# Mutating a minibinder against an Alba-like domain from Digenea

The binder covered a patch of the target where helices lie beside strands, with hydrophobic side chains among charged and polar ones. The target was a DNA/RNA-binding protein Alba-like domain-containing protein from Digenea, possibly a single domain of it, and the minibinder had 63 residues.

Target sequence: MKTKDAKPGRVWEISELLAEEDHLSQQVKEYFSPTGFHHIFISAKSSMIAQTLYIGRRLDRLLHRYHSMSQTGLAKNPGELWLHGIGPRAIERCVDLALHLENRLYPGHISTSVRTSTCATIRQAIAAVEPGSVSITEQEQPKSAIHIQLRLIPTRG

Starting binder: MRRRYDEADKRSLLAIIRNSDFEDADIEVFEVFLSLGRRFERGDDDEVSREAERALDAARRAR

Co-folded model of the target and the binder:
């Protein structure tokens, strides 16, 4: 049994639900922290080529910044990115991306390390109760996640 | 996924399995590693699959 029983629903006016969209979005964001330039969420539904190019642009930006700082004698390290995949297909995609980046696109420039976690996702079931009103039932659905660190290795270039 | 894996990919995947801090290792993750090993290893070469299976068995016992 991977899915918990549904919780009793709240009754919302549809106009109230639309006004609360940011609240629901915020719950999702808090659940899938971290965020930012250094953190990339990988969907298995997206093109691997597009994801590779996206990740590559960020890696190139870090390397460019590092080389500029090296010329002034201030460079410490080029930095890192994190790839996050939730569910088995995204996990596989993250591994495939990391291997491709490390061994084909940036040979000698990337060191990888891996962490895992269990993320609860929230499924919402919507049912009509009365004209203009809906009931929303929330159900937790735990999913495995992978977190791959792509750490850039300092080199002359 | 149609990309062919080579020896460098194998070494990287083994390093991931062996050296990662899997504080909350999940059965699904090791199942993915096992699936990857089975897809690109042939003949007598099953090193990734054996390491992933070992990790998977350990994770199942801990649950």
């Amino acid at each position: 049994m991977k899915t918990k029983d549904a919780k009793p629903g709240r009754v919302w006016e549809i106009s109230e639900l639309l006004a609360e969209e940011d609240h629901l979005s915020q719950q999702v964001k808090e659940y899938f922290s971290p965020t930012g330039f250094h953190h990339i969420f990988i969907s298995a539904k997206s093109s691997m080529i597009a994801q590779t190019l996206y990740i590559g642009r960020r890696l190139d930006r870090l390397l460019h910044r590092y080389h500029s700082m090296s010329q002034t004698g201030l460079a410490k390290n080029p930095g890192e990115l994190w790839l996050h995949g939730i569910g088995p297909r995204a996990i596989e995609r993250c591994v495939d991306l990391a291997l491709h980046l490390e061994n084909r696109l940036y040979p000698g420039h990337i060191s990888t390390s891996v962490r895992t976690s269990t993320c609860a996702t929230i499924r919402q079931a919507i049912a009509a109760v009365e004209p203009g009103s809906v009931s929303i039932t929330e159900q937790e659905q735990p999913k495995s996640a992978i977190h791959i660190q792509l750490r850039l290795i300092p080199t002359r270039g | 996924m149609r990309r062919r894996y080579d020896e460098a990919d194998k070494r990287s995947l083994l390093a991931i399995i062996r050296n990662s801090d899997f504080e909350d290792a999940d059965i699904e993750v090791f199942e993915v590693f096992l699936s990857l090993g089975r897809r690109f290893e042939r003949g007598d070469d099953d090193e990734v699959s054996r390491e992933a299976e070992r990790a998977l068995d350990a994770a199942r016992r801990a649950r």

The binder's opening loop and helix 1 lay along target residues D96, L99, H100 and E102 to R104. The end of helix 1 and the next loop reached the strand residues V114, T116 and S144, while helix 2 also covered P88, I91, E92 and V95.

All structures and binding outcomes here were computed, and none was tested experimentally. Every mutation was in the binder, and each mutant was compared with the parent sequence, meaning the best design up to that point.

## 1. E to D at position 28

The model expected this mutation to weaken binding. In helix 2, E28 had packed against target P88 and S144 and hydrogen-bonded to S144, including its backbone. Aspartate has the same charge but is one carbon shorter. It still bonded to S144 but lost P88 and the backbone bond, suggesting that reach mattered. The parent sequence was kept.

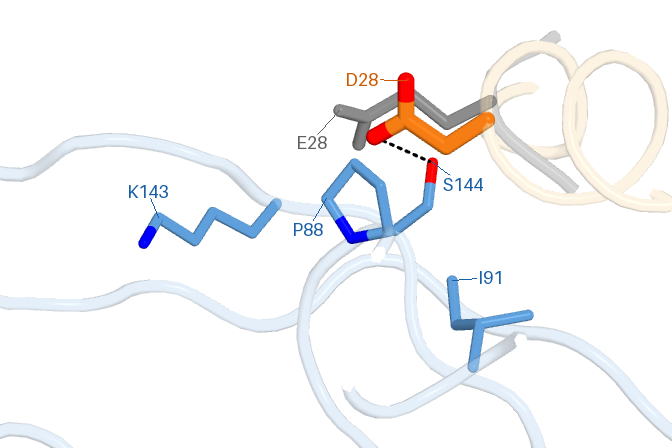
E to D at position 28, with the old side chain gray, the new one orange, and target P88, I91, K143 and S144 blue. Throughout, dashed lines are the polar contacts of just the one model drawn; a bond that most other predictions lack is treated as absent in the text.

## 2. D to S at position 26 and F to Y at position 33

This mutant's predicted grip was tighter than before. In the loop, S26 preserved the hydrogen bond to target S144 without aspartate's charge. In helix 2, F33 had only grazed target V95, whereas Y33 packed against I146. Binder R3 lost target H100, and binder Y5 lost target D96. Either mutation could have supplied the gain, and both were carried forward.

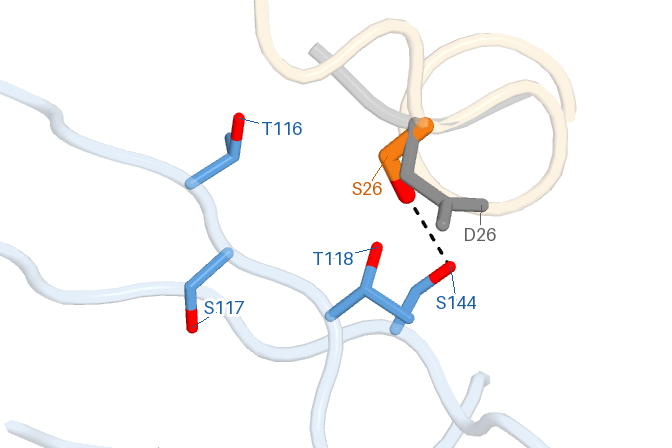
D to S at position 26, with target T116, S117, T118 and S144.

## 3. S to T at position 20

The prediction for this mutation was favorable. Loop residue S20 had by now only brushed target V114, and T20 brushed both V114 and T116. Threonine's extra methyl group may have suited this strand surface, though such light contacts explained little. The mutant became the parent sequence.

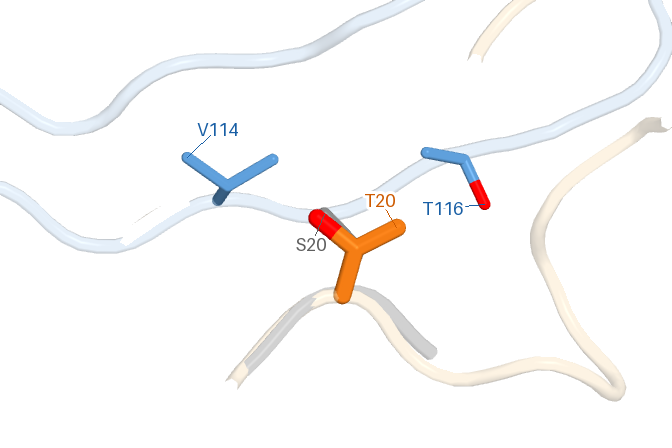
S to T at position 20, with target V114 and T116.

## 4. A to V at position 25

The computed verdict was strongly detrimental. Loop residue A25 had packed against target T116, but with valine the binder could not be placed reliably. A side chain branching so close to the backbone may have crowded the strand. Alanine stayed.

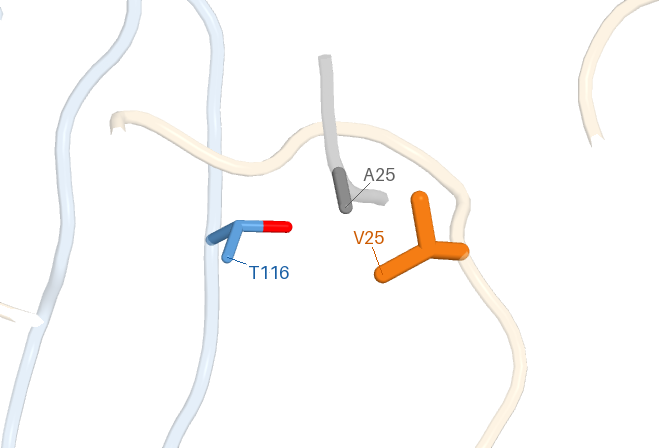
A to V at position 25, overlaid on the earlier pose, with target T116.

## 5. A to R at position 25

Binding was expected to fall. R25 gave up the packing on target T116 for glancing contacts with M1, T118 and S144, and binder S26 switched its hydrogen bond from target S144 to the backbone of S117. The site seemed to favor a small residue, although flexible arginine could perhaps bend away where valine could not. The mutation was dropped.

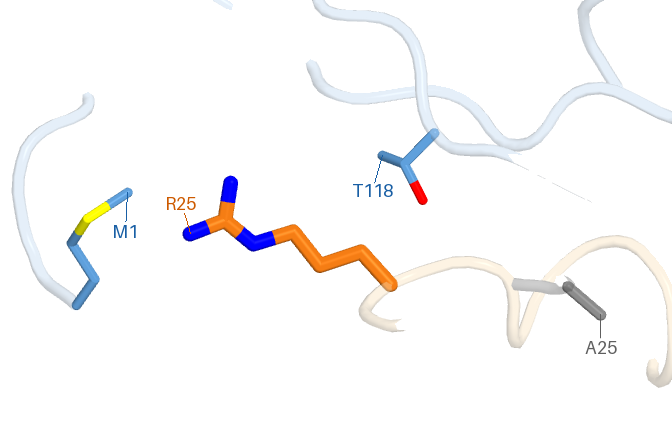
A to R at position 25, with the old binder overlaid on the new pose, beside target M1 and T118.

## 6. R to Y at position 3

The modelled grip was about as tight as before. In this parent sequence, R3 of the opening loop only skimmed target R104, so there was little to lose. Y3 found no lasting contact, while binder Y5 gained packing on target L99. The mutation was not adopted.

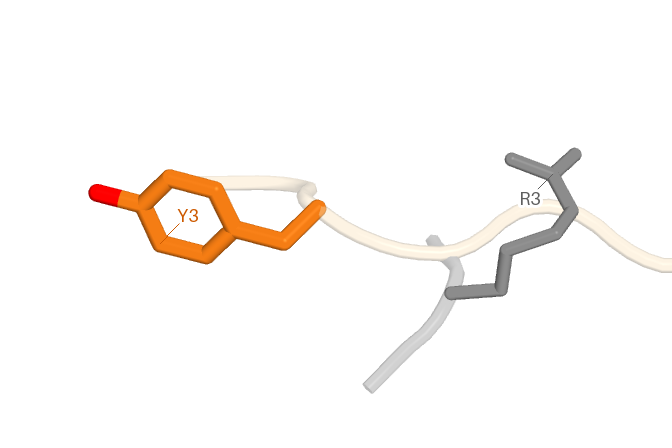
R to Y at position 3, with the old binder overlaid on the new pose and no target residue near enough to draw.

## 7. D to A at position 9 and Y to R at position 33

The prediction for this pair was strongly unfavorable, and no dependable pose emerged. D9 in helix 1 had hydrogen-bonded to target N103 and formed a salt bridge with R104, neither of which alanine's side chain can do. Y33 had packed on target I146, a hydrophobic partner less suited to arginine. Either change could have been responsible, and neither was kept.

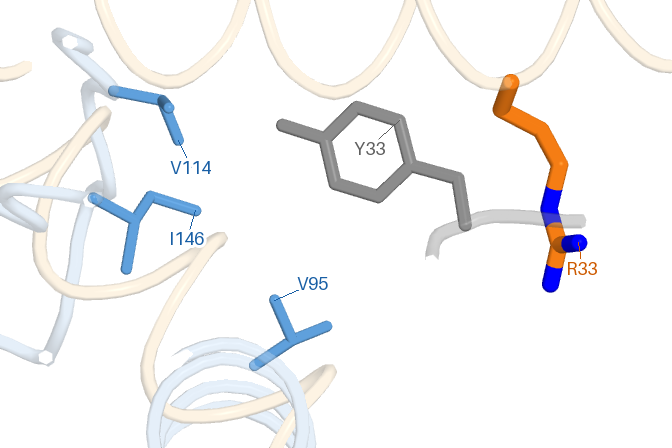
Y to R at position 33, overlaid on the earlier pose, with target V95, V114 and I146.

## 8. T to E at position 20 and E to D at position 28

The computed effect was severely detrimental, leaving the binding pose uncertain. Position 20 gained a charge where threonine had lightly met target V114 and T116, and the residue holding target P88 and S144 was shortened. Aspartate at 28 had already fared worse alone in an earlier parent, but the share due to E20 was unknown. Both were discarded.

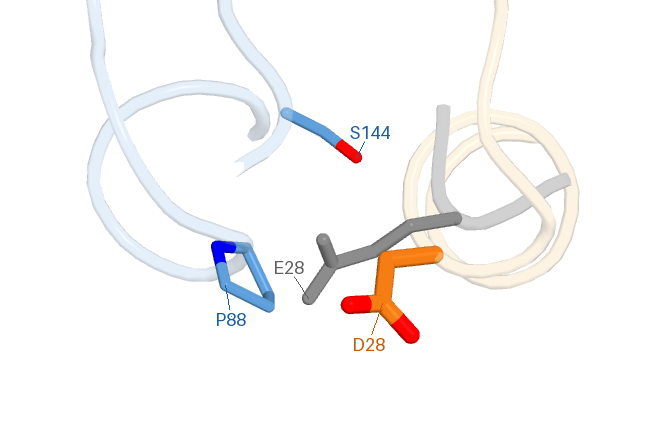
E to D at position 28, with target P88 and S144.

## 9. E to I at position 28

The model expected binding to fall sharply. Isoleucine has no polar group to replace glutamate's hydrogen bond to target S144. It hardly reached that residue, lost P88, and the binder shifted on the target. Hydrophobic bulk was apparently no substitute, so E28 remained.

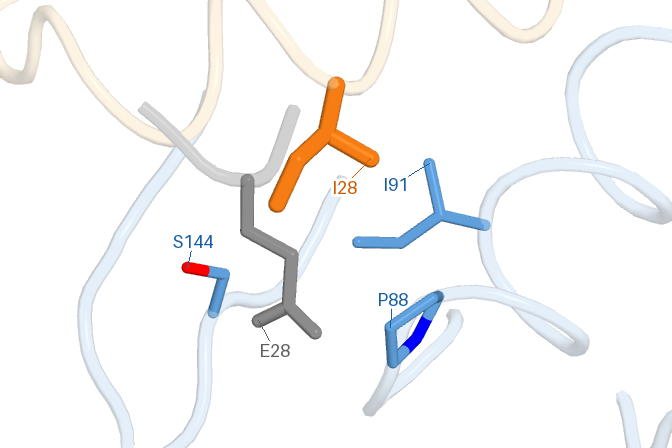
E to I at position 28, with target P88, I91 and S144.

## 10. E to Y at position 28

The predicted grip was much looser than before. Y28 packed against target S144 but neither hydrogen-bonded to it nor packed on P88. Of the residues tried here, only glutamate managed both, probably because it carries a carboxylate on a sufficiently long, flexible stem. The parent sequence stood.

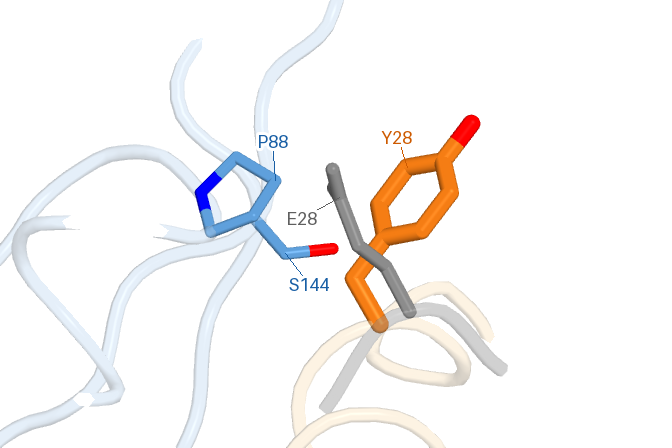
E to Y at position 28, with target P88 and S144.

## 11. R to F at position 4 and A to V at position 8

The computed assessment was highly unfavorable. Loop residue R4 had formed a salt bridge with target D96 and a backbone hydrogen bond to R104, while F4 held no stable contact. In helix 1, V8 packed on target N103 as alanine had, but binder S12 lost its bond to target E102. Lost charge pairing and added bulk were both plausible causes, and the pair was dropped.

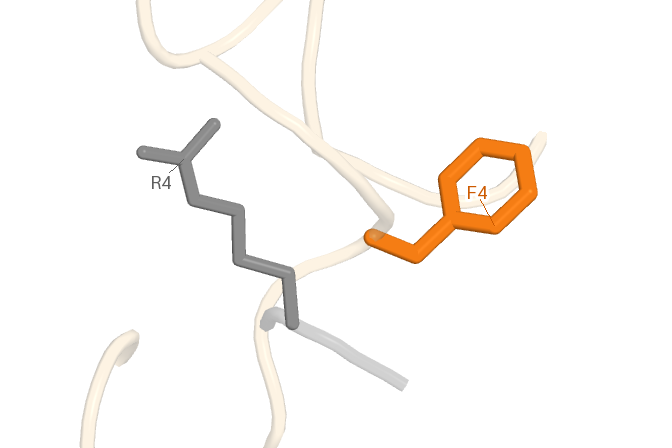
R to F at position 4, with the old binder overlaid on the new pose and no target residue within drawing range.

## 12. S to Y at position 12 and F to H at position 40

The model judged this mutant very detrimental and gave it no trustworthy pose. S12 in helix 1 had hydrogen-bonded to target E102 and N103, where a tyrosine ring may not have fitted. F40 in helix 2 had only grazed target D96 and L99, though the more polar histidine could have disturbed the binder's own packing. The effects were inseparable, and neither mutation was retained.

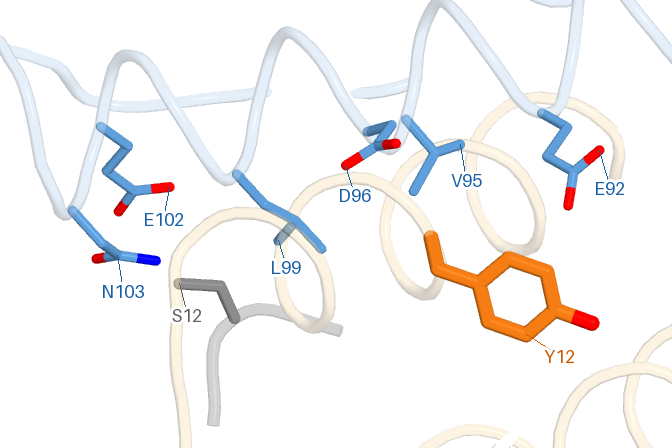
S to Y at position 12, overlaid on the earlier pose, with target residues including L99, E102 and N103.

## 13. R to G at position 3

Binding was expected to hold. Arginine's faint contact with target R104 gave way to a hydrogen bond from the glycine backbone. With tyrosine also tolerated, the side chain here seemed to matter little. The parent sequence was unchanged.

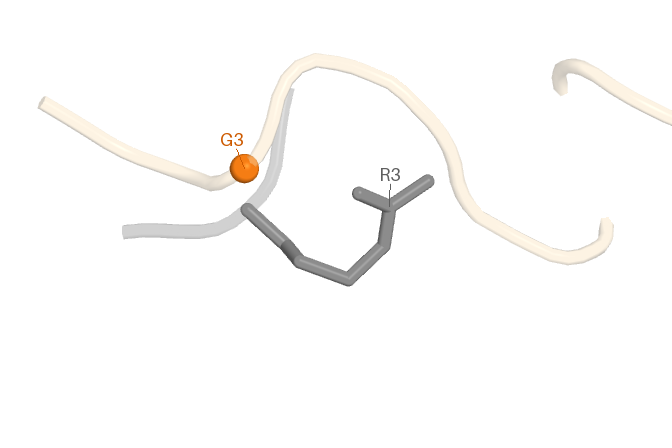
R to G at position 3, with no target residue close enough to show.

## 14. V to A at position 32

The modelled grip was far looser than before. V32 in helix 2 had packed against target P88, I91 and E92, and the smaller alanine no longer reached P88. Binder A8, S12 and A25 also lost contacts, with target N103, E102 and T116 respectively, and new contacts elsewhere did not compensate. Valine probably helped seat the whole binder, and it was kept.

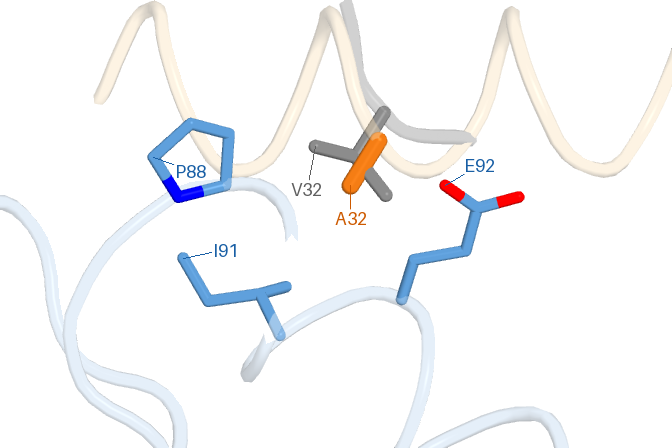
V to A at position 32, with target P88, I91 and E92.

## 15. S to Y at position 26

The prediction was strongly unfavorable, with no convincing pose. Serine and aspartate had each hydrogen-bonded to target S144 from this loop position. Tyrosine also offers a hydroxyl, but at the far end of a large ring, which was probably too bulky here. S26 stayed.

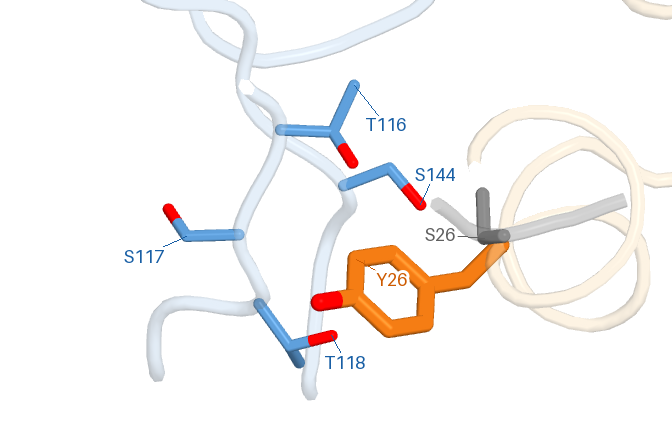
S to Y at position 26, with target T116, S117, T118 and S144.

## 16. R to E at position 4 and A to I at position 8

The computed verdict was heavily detrimental. The charge reversal removed the salt bridge to target D96, and E4 only brushed R104. I8 still packed on target N103, but binder S12 again lost target E102, as in mutant 11. Both positions had changed together once more, so neither could be singled out, and the mutant was set aside.

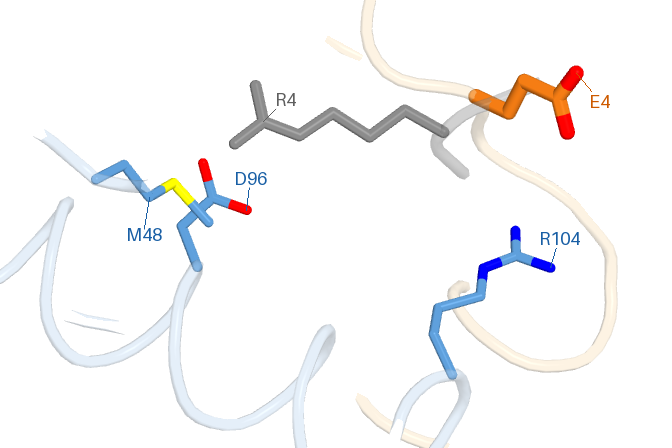
R to E at position 4, with target M48, D96 and R104.

## 17. D to T at position 24

The model expected binding to rise. Loop residue D24 had scarcely touched target T116, and T24 made no persistent contact, so the contacts did not explain the gain. Removing a charge from this acidic loop, or altering its shape, may have helped. The mutant became the parent sequence.

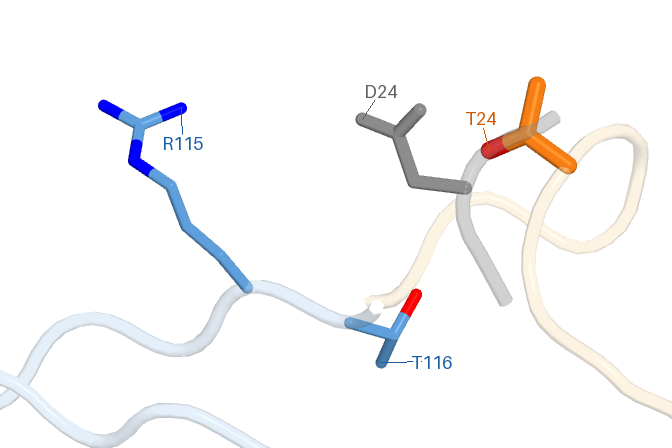
D to T at position 24, with target R115 and T116.

## 18. A to V at position 8

The predicted grip was much looser, and no reliable pose was found. A8 had packed on target N103 and hydrogen-bonded to it through the backbone, a close approach that branched side chains probably hinder. Valine alone was enough to do harm in this parent, suggesting that position 8 had contributed in mutants 11 and 16. Alanine was retained.

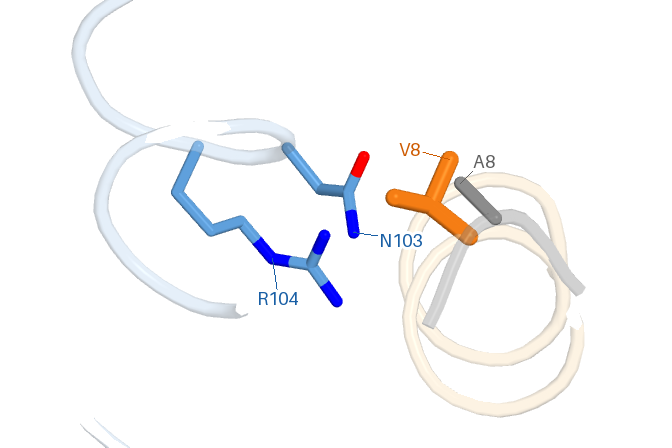
A to V at position 8, overlaid on the earlier pose, with target N103 and R104.

## 19. R to K at position 39

The computed effect was neutral. R39 in helix 2 had formed a salt bridge with target D96, while K39 packed against E92 and paired with its charge instead. With both acids nearby, either basic residue could apparently find a partner. The mutation was not carried forward.

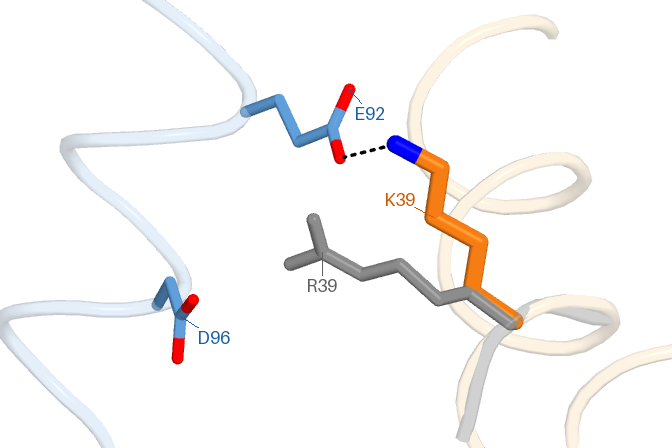
R to K at position 39, with target E92 and D96.

## The final design

The best design was mutant 17, which combined S to T at position 20, D to T at position 24, D to S at position 26 and F to Y at position 33. It was predicted to bind far better than the starting binder, with a confidently modelled interface.

Final binder: MRRRYDEADKRSLLAIIRNTDFETASIEVFEVYLSLGRRFERGDDDEVSREAERALDAARRAR

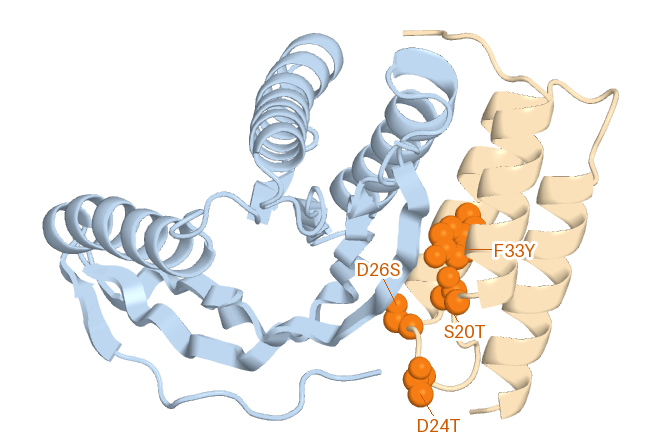
The final complex, with the target pale blue, the binder pale orange and the side chains that differ from the start as orange spheres.

## What the target wants from a binder

On the helical face, the predictions favored small residues close to target N103: alanine at binder position 8, and serine at 12, which also bonded to E102. D9 paired with target R104, though neither it nor S12 was mutated alone. V32 supplied hydrophobic packing on target P88, I91 and E92, with the untested L36 covering E92 and V95. The acidic pair E92 and D96 suited either arginine or lysine at binder position 39.

On the strands, the predictions favored alanine at 25 against target T116, a short polar residue at 26 to bond with S144, and glutamate at 28 to span P88 and S144. Binder I16 and V29, both untested, packed on target V114 and T116. Threonine was preferred at 20 and 24 despite little contact, while tyrosine at 33 was supported only together with S26. Position 3 had tolerated very different residues, although R3 did meet target D96 and H100 in the final model.

The predictions argued against enlarging positions 8, 25 or 26, shrinking position 32, or replacing the glutamate at 28.